# A minibinder against an ArpU family transcriptional regulator

The target is an ArpU family transcriptional regulator from Bacillaceae.

Target sequence: MNQLSFLNTSISKEAKRQAEKLMSRYKVLDALIESRKLDLEPRMTQNPEPSEIQRGNQFYSSVENTVMTEFEIEEYVRTKRKLSLIYDSLKPEQQKIWDHRYINGKYDTDVHYDLDIRRRTYYRLKREMVAIVAESFGFNENKISGTK

Starting binder sequence: EEEEEEEEEKELEELEEELLEMMRELFFQLQLYEIEIAEDEDDEDGEENIRIYNQLRPRFKEVAIAYEEIKRLRQQQ

Predicted complex (target, then binder):
């Protein structure tokens, strides 16, 4: 299926911004995952509170650290896997744009020049790629009504 | 027909799945705000992002506690 046959080409500025930030985060996800794995290693210092007025659920403090850390690792891995699947599905030129623009942080003008891509073609390929990421992560929809 | 225990177990299984989905959505939103906070040093936008993050984090923790309790109940069975 043509991945653009379904996309709303007028994605919001916010959806575009979020997609681009997520594409840039791709480069640090491995570090985040490894950092959180280190937090699972046994540590002596764990002194959360005291919350005398709180419900007094001691499981809460100890279990929270371990369970939430494992969950967070799994979710970072899930985010990385989704981004990797999108990346692998892109045209070779789009993959290079992602590498240079979002992973290496180069400016658009440097990237299309360095890749020898015409300016109009560059911005079209980039826009298509960003729209795919936005759609895949649901940035163009309100999923949680409690969020502002 | 299903016995009362089987219906109860099915309901717990469905609740566990629902809670897990809520955790995933909330944590994904927290990830987005982590990105915004890490890259945005402007006072006004930065303050709003931190405020929202601090509103979402306790809700995520509450759902995570509920999820683990449901898992525990299903294991005791």
């Amino acid at each position: 299926m043509n991945q653009l046959s379904f996309l709303n080409t007028s994605i919001s500025k916010e959806a575009k911004r979020q997609a681009e930030k997520l594409m840039s985060r791709y480069k640090v996800l491995d570090a985040l995952i490894e950092s959180r794995k280190l937090d699972l290693e046994p540590r002596m210092t764990q002194n959360p509170e005291p919350s005398e007025i709180q419900r007094g659920n001691q499981f809460y403090s100890s279990v929270e650290n371990t369970v939430m850390t494992e969950f967070e690792i799994e979710e970072y891995v899930r985010t990385k896997r989704k981004l990797s699947l999108i990346y692998d599905s892109l045209k070779p030129e789009q993959q290079k744009i992602w590498d240079h623009r979002y992973i290496n942080g180069k400016y658009d003008t440097d990237v299309h020049y360095d890749l020898d891509i015409r300016r109009r073609t560059y911005y079209r390929l980039k826009r298509e790629m960003v729209a795919i990421v936005a759609e895949s992560f649901g940035f163009n929809e309100n999923k949680i009504s409690g969020t502002k | 027909e299903e016995e009362e225990e089987e219906e109860e177990e099915k309901e717990l299984e469905e609740l566990e799945e629902e809670l897990l989905e809520m955790m995933r959505e909330l944590f994904f939103q927290l990830q987005l705000y982590e990105i915004e906070i890490a890259e945005d040093e402007d006072d006004e936008d930065g303050e709003e992002n931190i405020r929202i993050y601090n509103q979402l984090r306790p809700r995520f923790k509450e759902v995570a506690i509920a999820y683990e309790e449901i898992k525990r109940l299903r294991q005791q069975q």

All structures here are predicted, and every binding outcome is computed from their interfaces rather than measured.

## The hydrophobic face of helix 1

According to the prediction, the L32I mutant binds worse than the starting design, our first reference. L32, on the binder's first helix, rests against target F139. Isoleucine is just as hydrophobic but branches closer to the backbone, which may fit poorly with F28 and I35 as its helical neighbours. The mutant cannot be placed reliably on the target, so that remains a guess.

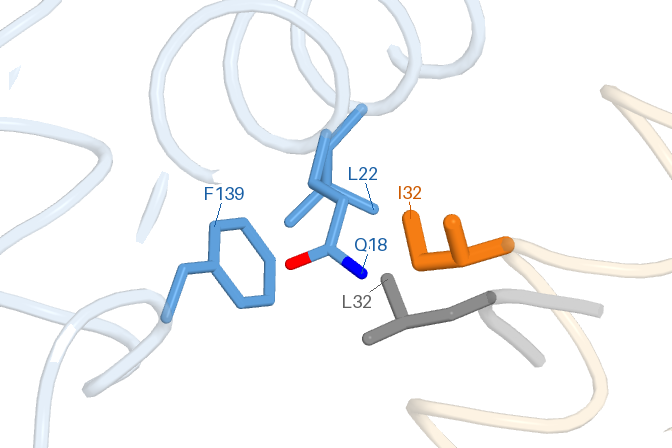
L32I beside target Q18, L22 and F139, with the old side chain in gray, the new one in orange and target residues in blue. Dashes in these pictures mark polar contacts in a single prediction; the text goes by what most predictions agree on, which may be fewer bonds.

The mutant combining R24E, F28E, E39D and F60M is predicted to be severely impaired in binding. In the reference, binder R24 forms a salt bridge with target E75, F28 sits against target L22, F137 and F139, F60 covers target M68 and F71, and E39 grazes target K21. No dependable complex emerges. An acid facing E75 and another in a hydrophobic patch are plausible culprits, though neither is tested alone.

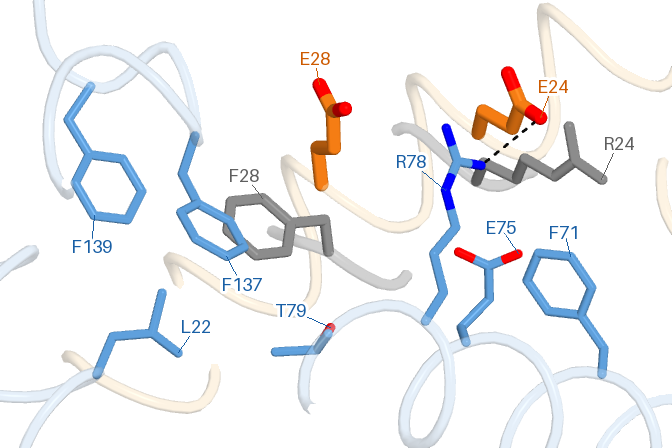
R24E and F28E with target L22, F71, E75, R78, F137 and F139.

## The far end of helix 2

If E69H is applied to the binder, binding is expected to stay about flat. Neither side chain makes a lasting contact with the target. Binder R24 stops packing against target R78 at no apparent cost, and the change is not kept.

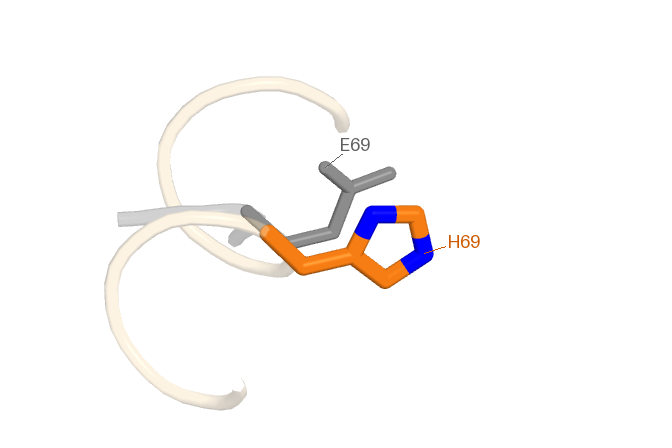
E69H, with no target residue near enough to be drawn.

Versus the reference, the mutant with R59K, I65L and E68R is predicted to be the weaker binder. Of the original residues, only I65 has a firm contact, with target Y60; E68 brushes target V67 and R59 has no regular partner. Reshaping position 65 may disturb that packing, but the mutant's placement is too uncertain to tell.

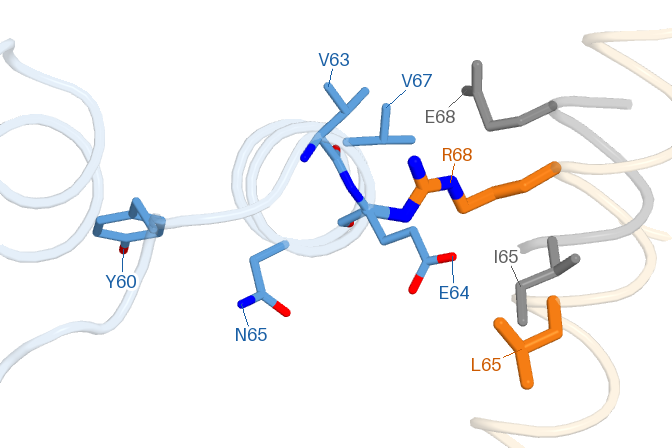
E68R and I65L near target Y60, V63, E64 and V67.

For I65S alone, the computed effect on binding is unfavorable. Serine gives up the packing on target Y60 and finds no replacement here. Helix 1 also loses the hydrogen bond from binder Q31 to target T79 and the salt bridge from binder E34 to target R25, suggesting that the whole binder sits a little differently.

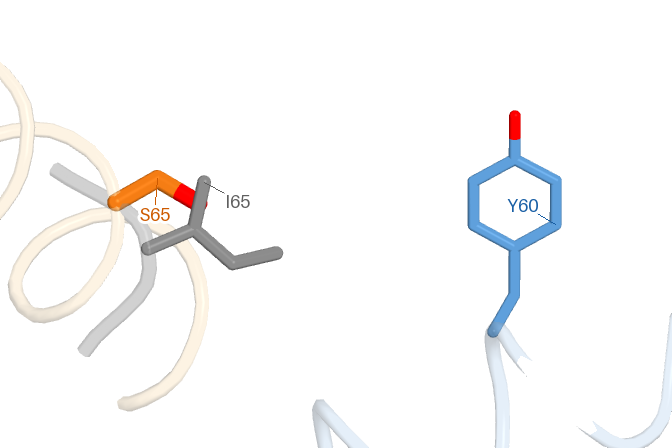
I65S beside target Y60.

## Around target M68 and F71

The prediction has the M23N, D40E and K61Y mutant binding far worse than the reference. Binder M23 lies on target F71, while K61 packs along target Y60 and M68 and hydrogen-bonds to that tyrosine; D40 is in a loop with no steady contact. There is no trustworthy model of the new complex, but a short, polar asparagine would probably cover F71 poorly, and a rigid ring may not fit where lysine does.

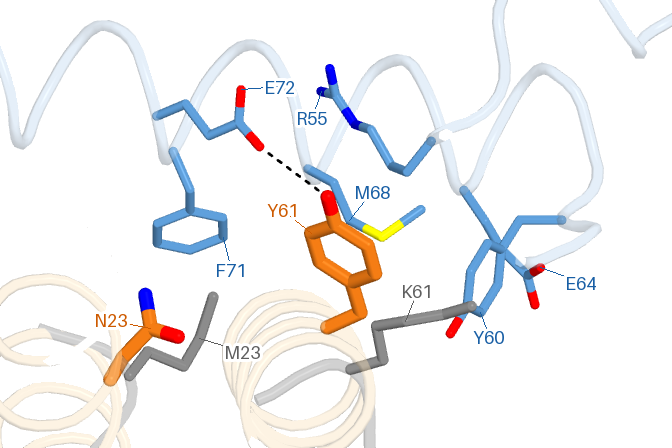
K61Y and M23N with target Y60, E64, M68 and F71.

Modelled binding is impaired when M23F, F60M and K61M come together. All three original residues touch the target's M68 and F71 patch, and their replacements are all hydrophobic, yet the mutant finds no convincing docking position. Greasiness alone seems insufficient; shape, or the lysine's hydrogen bond, may matter too.

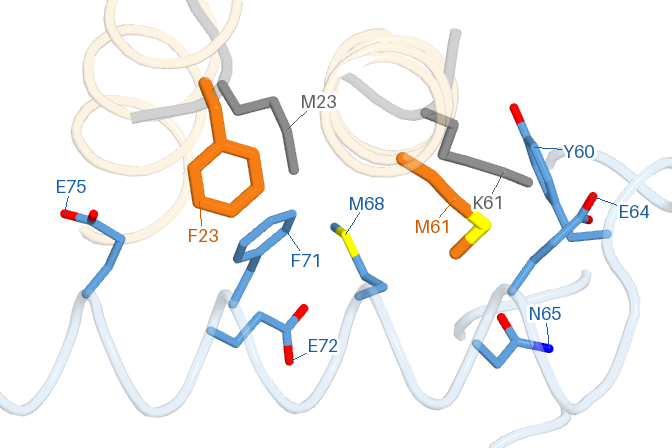
K61M and M23F among target Y60, M68, F71 and E75.

## The polar contacts of helix 1

With L32V, E36K and R59V applied, predicted binding drops sharply. Binder E36 forms a salt bridge with target R17, hydrogen-bonds to Q18 and lies against K21. Lysine would bring a positive charge to those two basic residues, which may outweigh any attraction to nearby target E14. Valine at 32 also offers less to target F139, while position 59 has no steady contact to lose. The mutant's own contacts cannot be read reliably.

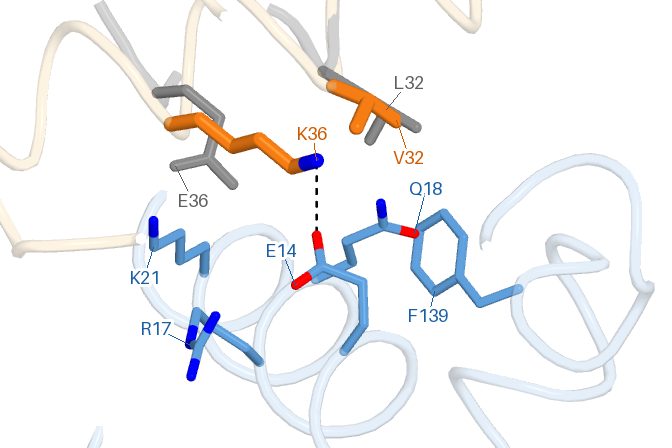
E36K and L32V with target E14, R17, Q18, K21 and F139.

Against the reference, the R24N, Q31D and E36Y mutant is expected to be much the weaker binder. It removes the charges that pair with target E75 and R17, and shortens binder Q31, which leans on target Y76 and hydrogen-bonds to T79. Losing polar anchors along the helix could explain why no clear binding mode appears.

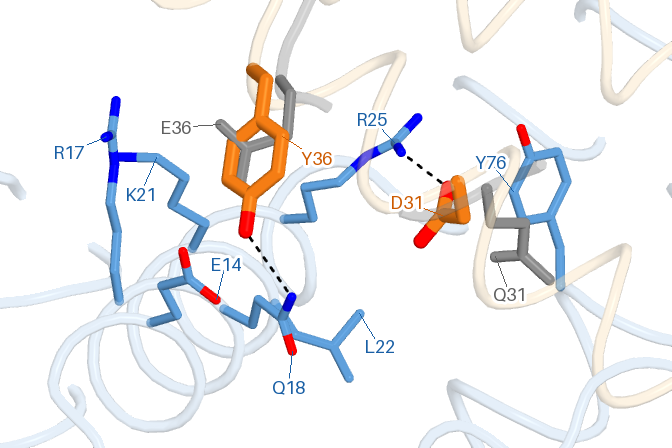
Q31D and E36Y near target R17, Q18, K21, R25 and Y76.

Taken together, R24Y, E34W and F60W have a strongly unfavorable computed effect. Binder R24 can no longer pair its charge with target E75, nor E34 with target R25, and the glutamate's hydrogen bond to target Y76 goes too. Tryptophan may also be too bulky for the seat on target M68 and F71. With the mutant's geometry unresolved, these costs cannot be separated, and the starting design remains the reference.

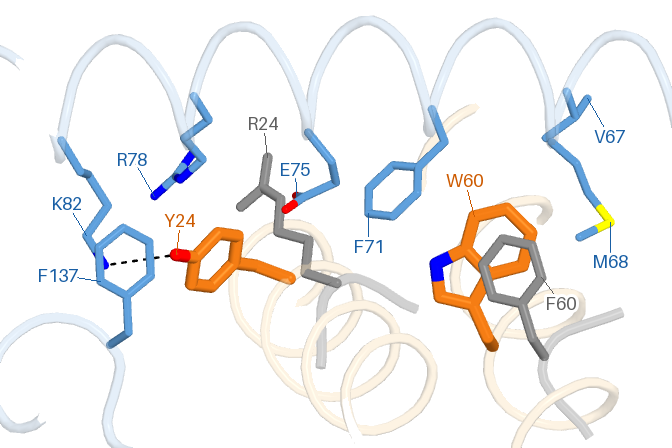
R24Y and F60W with target M68, F71, E75 and R78.

## The patch around target L22 and F139

According to the prediction, the F28L, L32I and I35V mutant binds far better, and it becomes the reference. Binder L28 keeps the phenylalanine's partners, target L22, F137 and F139, and V35 still lies on target K21 and R25. I32 now reaches target Q18, K21 and L22 as well as F139.

Recall that L32I alone is predicted to weaken binding. Positions 28, 32 and 35 occupy successive turns of one helical face, so trimming both neighbours may let the helix settle closer and seat the isoleucine. The gain belongs to the combination.

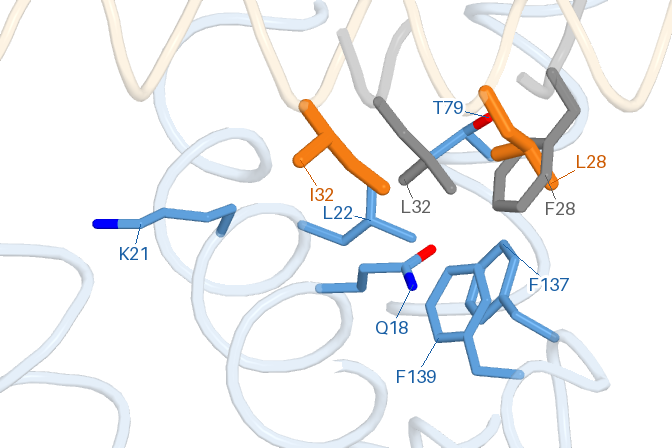
F28L and L32I against target Q18, K21, L22, F137 and F139.

## Along the target helix from E64 to R78

Predicted binding is improved by F60Y, which is carried forward. The binder's new tyrosine keeps the ring packing on target M68 and F71 and adds a hydrogen bond to target E72. A hydroxyl suits a spot where hydrophobic surface borders a carboxylate, and it apparently outweighs the loss of binder Q31's hydrogen bond to target T79.

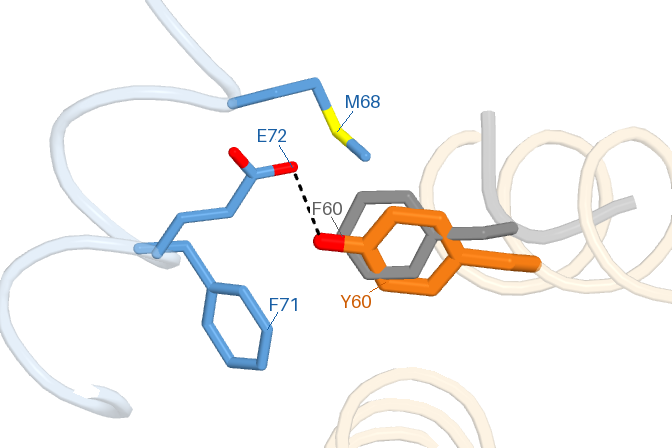
F60Y with target M68, F71 and E72.

If L20Y, R57K, I65S and E68V are applied, modelled binding goes up, and all four join the reference. Binder Y20 lies on target F71 as the leucine did, and position 57 stays without a steady partner. S65 hydrogen-bonds to target E64, and V68 packs against target E64 and V67, where glutamate only skimmed V67. Elsewhere, binder M23, R24 and Y67 gain packing on target M68, R78 and V67, respectively.

I65S is unfavorable in the starting design, but by this stage I65 has already lost its hold on target Y60, so serine probably has less to give up. Removing the binder's acid at 68 may also ease the approach to target E64.

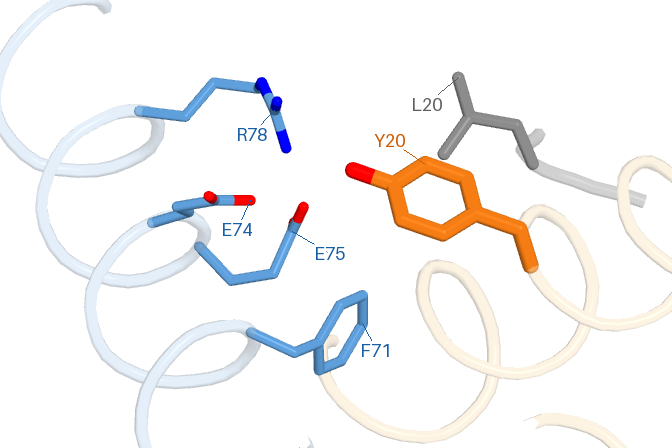
L20Y near target F71, E74, E75 and R78.

Versus the reference, K61R is predicted to be about as good a binder, and it is not kept. Binder K61 no longer has the contacts it makes in the starting design, and arginine only grazes target E64, so little is at stake.

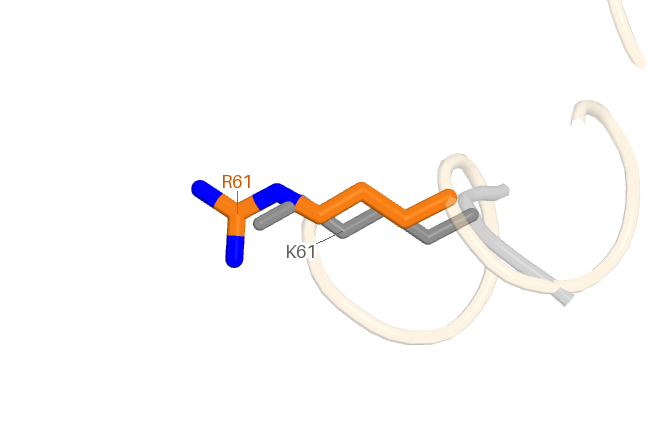
K61R, with no target residue within drawing distance.

The computed verdict on Y20Q, R24N, S65N and V68T together is strongly unfavorable. Binder Q20 hardly reaches target F71. N24 still touches target F71 and E75 but cannot form the salt bridge. N65 loses the hydrogen bond to target E64, and T68 trades packing on target E64 and V67 for a glancing contact with M68. Both helices lose grip, so the damage may well be shared.

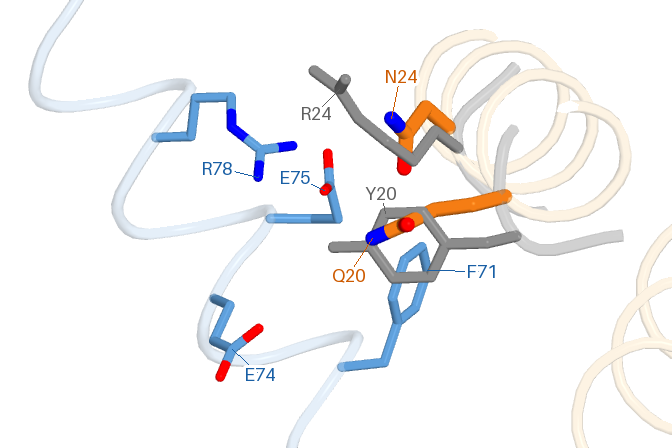
R24N and Y20Q with target F71, E74, E75 and R78.

## Helix 1, from its acidic start to its middle

The prediction has E8R binding much like the reference, and the change is dropped. Neither residue at this position engages the target, which probably explains why reversing the charge is tolerated. Binder Y67 loses its packing on target V67 without evident effect.

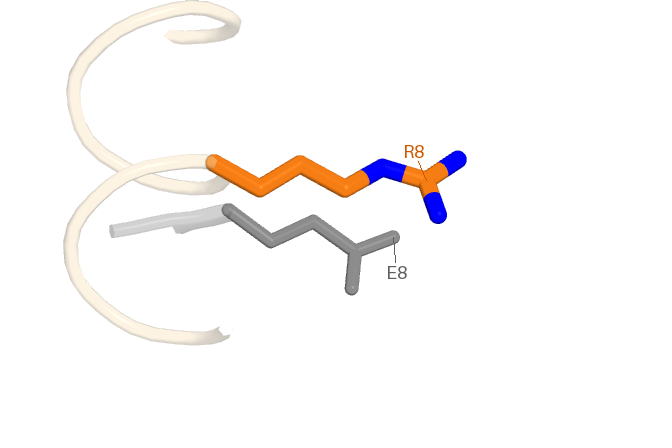
E8R, with no target residue close enough to show.

Binding is predicted to be badly impaired in the R24Y, Q29N and N49W mutant. Binder Y24 touches target E75 and R78 but loses the salt bridge and the packing on F71. Binder Q29 hydrogen-bonds to target Q18 and rests on I144, whereas asparagine, one methylene shorter, scarcely reaches Q18. Position 49 has no steady contact either way. A new hydrogen bond from binder Y20 to target E75, and packing of binder E34 on target R25, apparently fail to compensate.

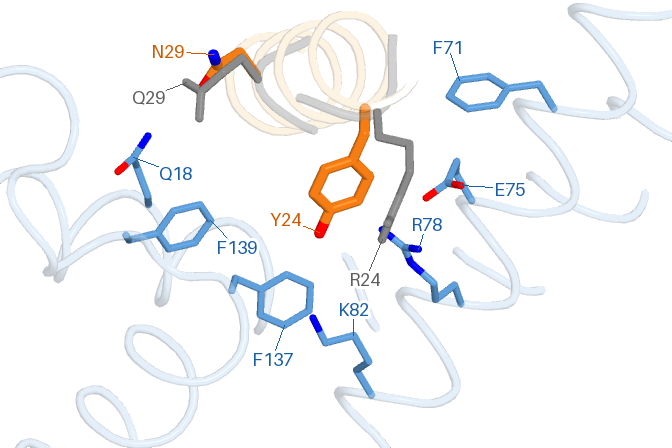
R24Y and Q29N with target Q18, F71, E75, R78 and F139.

## The whole interface

The best design carries L20Y, F28L, L32I, I35V, R57K, F60Y, I65S and E68V. It is predicted to bind far better than the start, and its interface is modelled with confidence.

Final binder sequence: EEEEEEEEEKELEELEEELYEMMRELFLQLQIYEVEIAEDEDDEDGEENIRIYNQLKPRYKEVASAYVEIKRLRQQQ

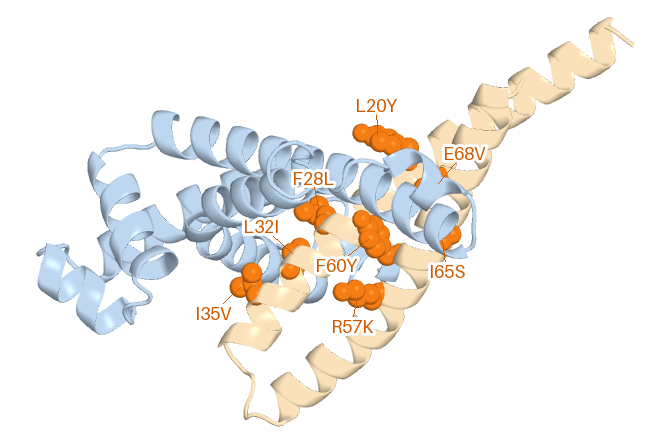
The final complex, with the target in pale blue, the binder in pale orange and side chains that differ from the start as orange spheres.

The predictions favor a binder that covers two hydrophobic patches. Around target L22, F137 and F139, and the adjoining K21 and R25, they prefer the aliphatic set of binder L28, I32 and V35. Around target M68 and F71, they favor rings and a methionine: binder Y20, M23, F27 and Y60, although F27 is never varied. Tyrosine at 60, reaching target E72, is the only gain traced to a single change. Further along helix 2, a small polar S65 and a hydrophobic V68 suit target E64 and V67.

Around that core, the favored design matches the target's charges. Binder R24 pairs with target E75, and every mutant replacing it is predicted to bind far worse, though always alongside other changes. Binder E34, E36 and E39 pair with target R25, R17 and K21, while binder Q29 and Q31 have the length to hydrogen-bond to target Q18 and R25.

The predictions argue against removing or reversing those charges, putting charged or short polar side chains on the two hydrophobic patches, and swapping salt bridges for aromatic bulk. Positions off the interface, such as 8 and 69, appear to offer little. Neighbouring positions are best judged together, since L32I and I65S each lower predicted binding alone in the starting design, yet both belong to the best one.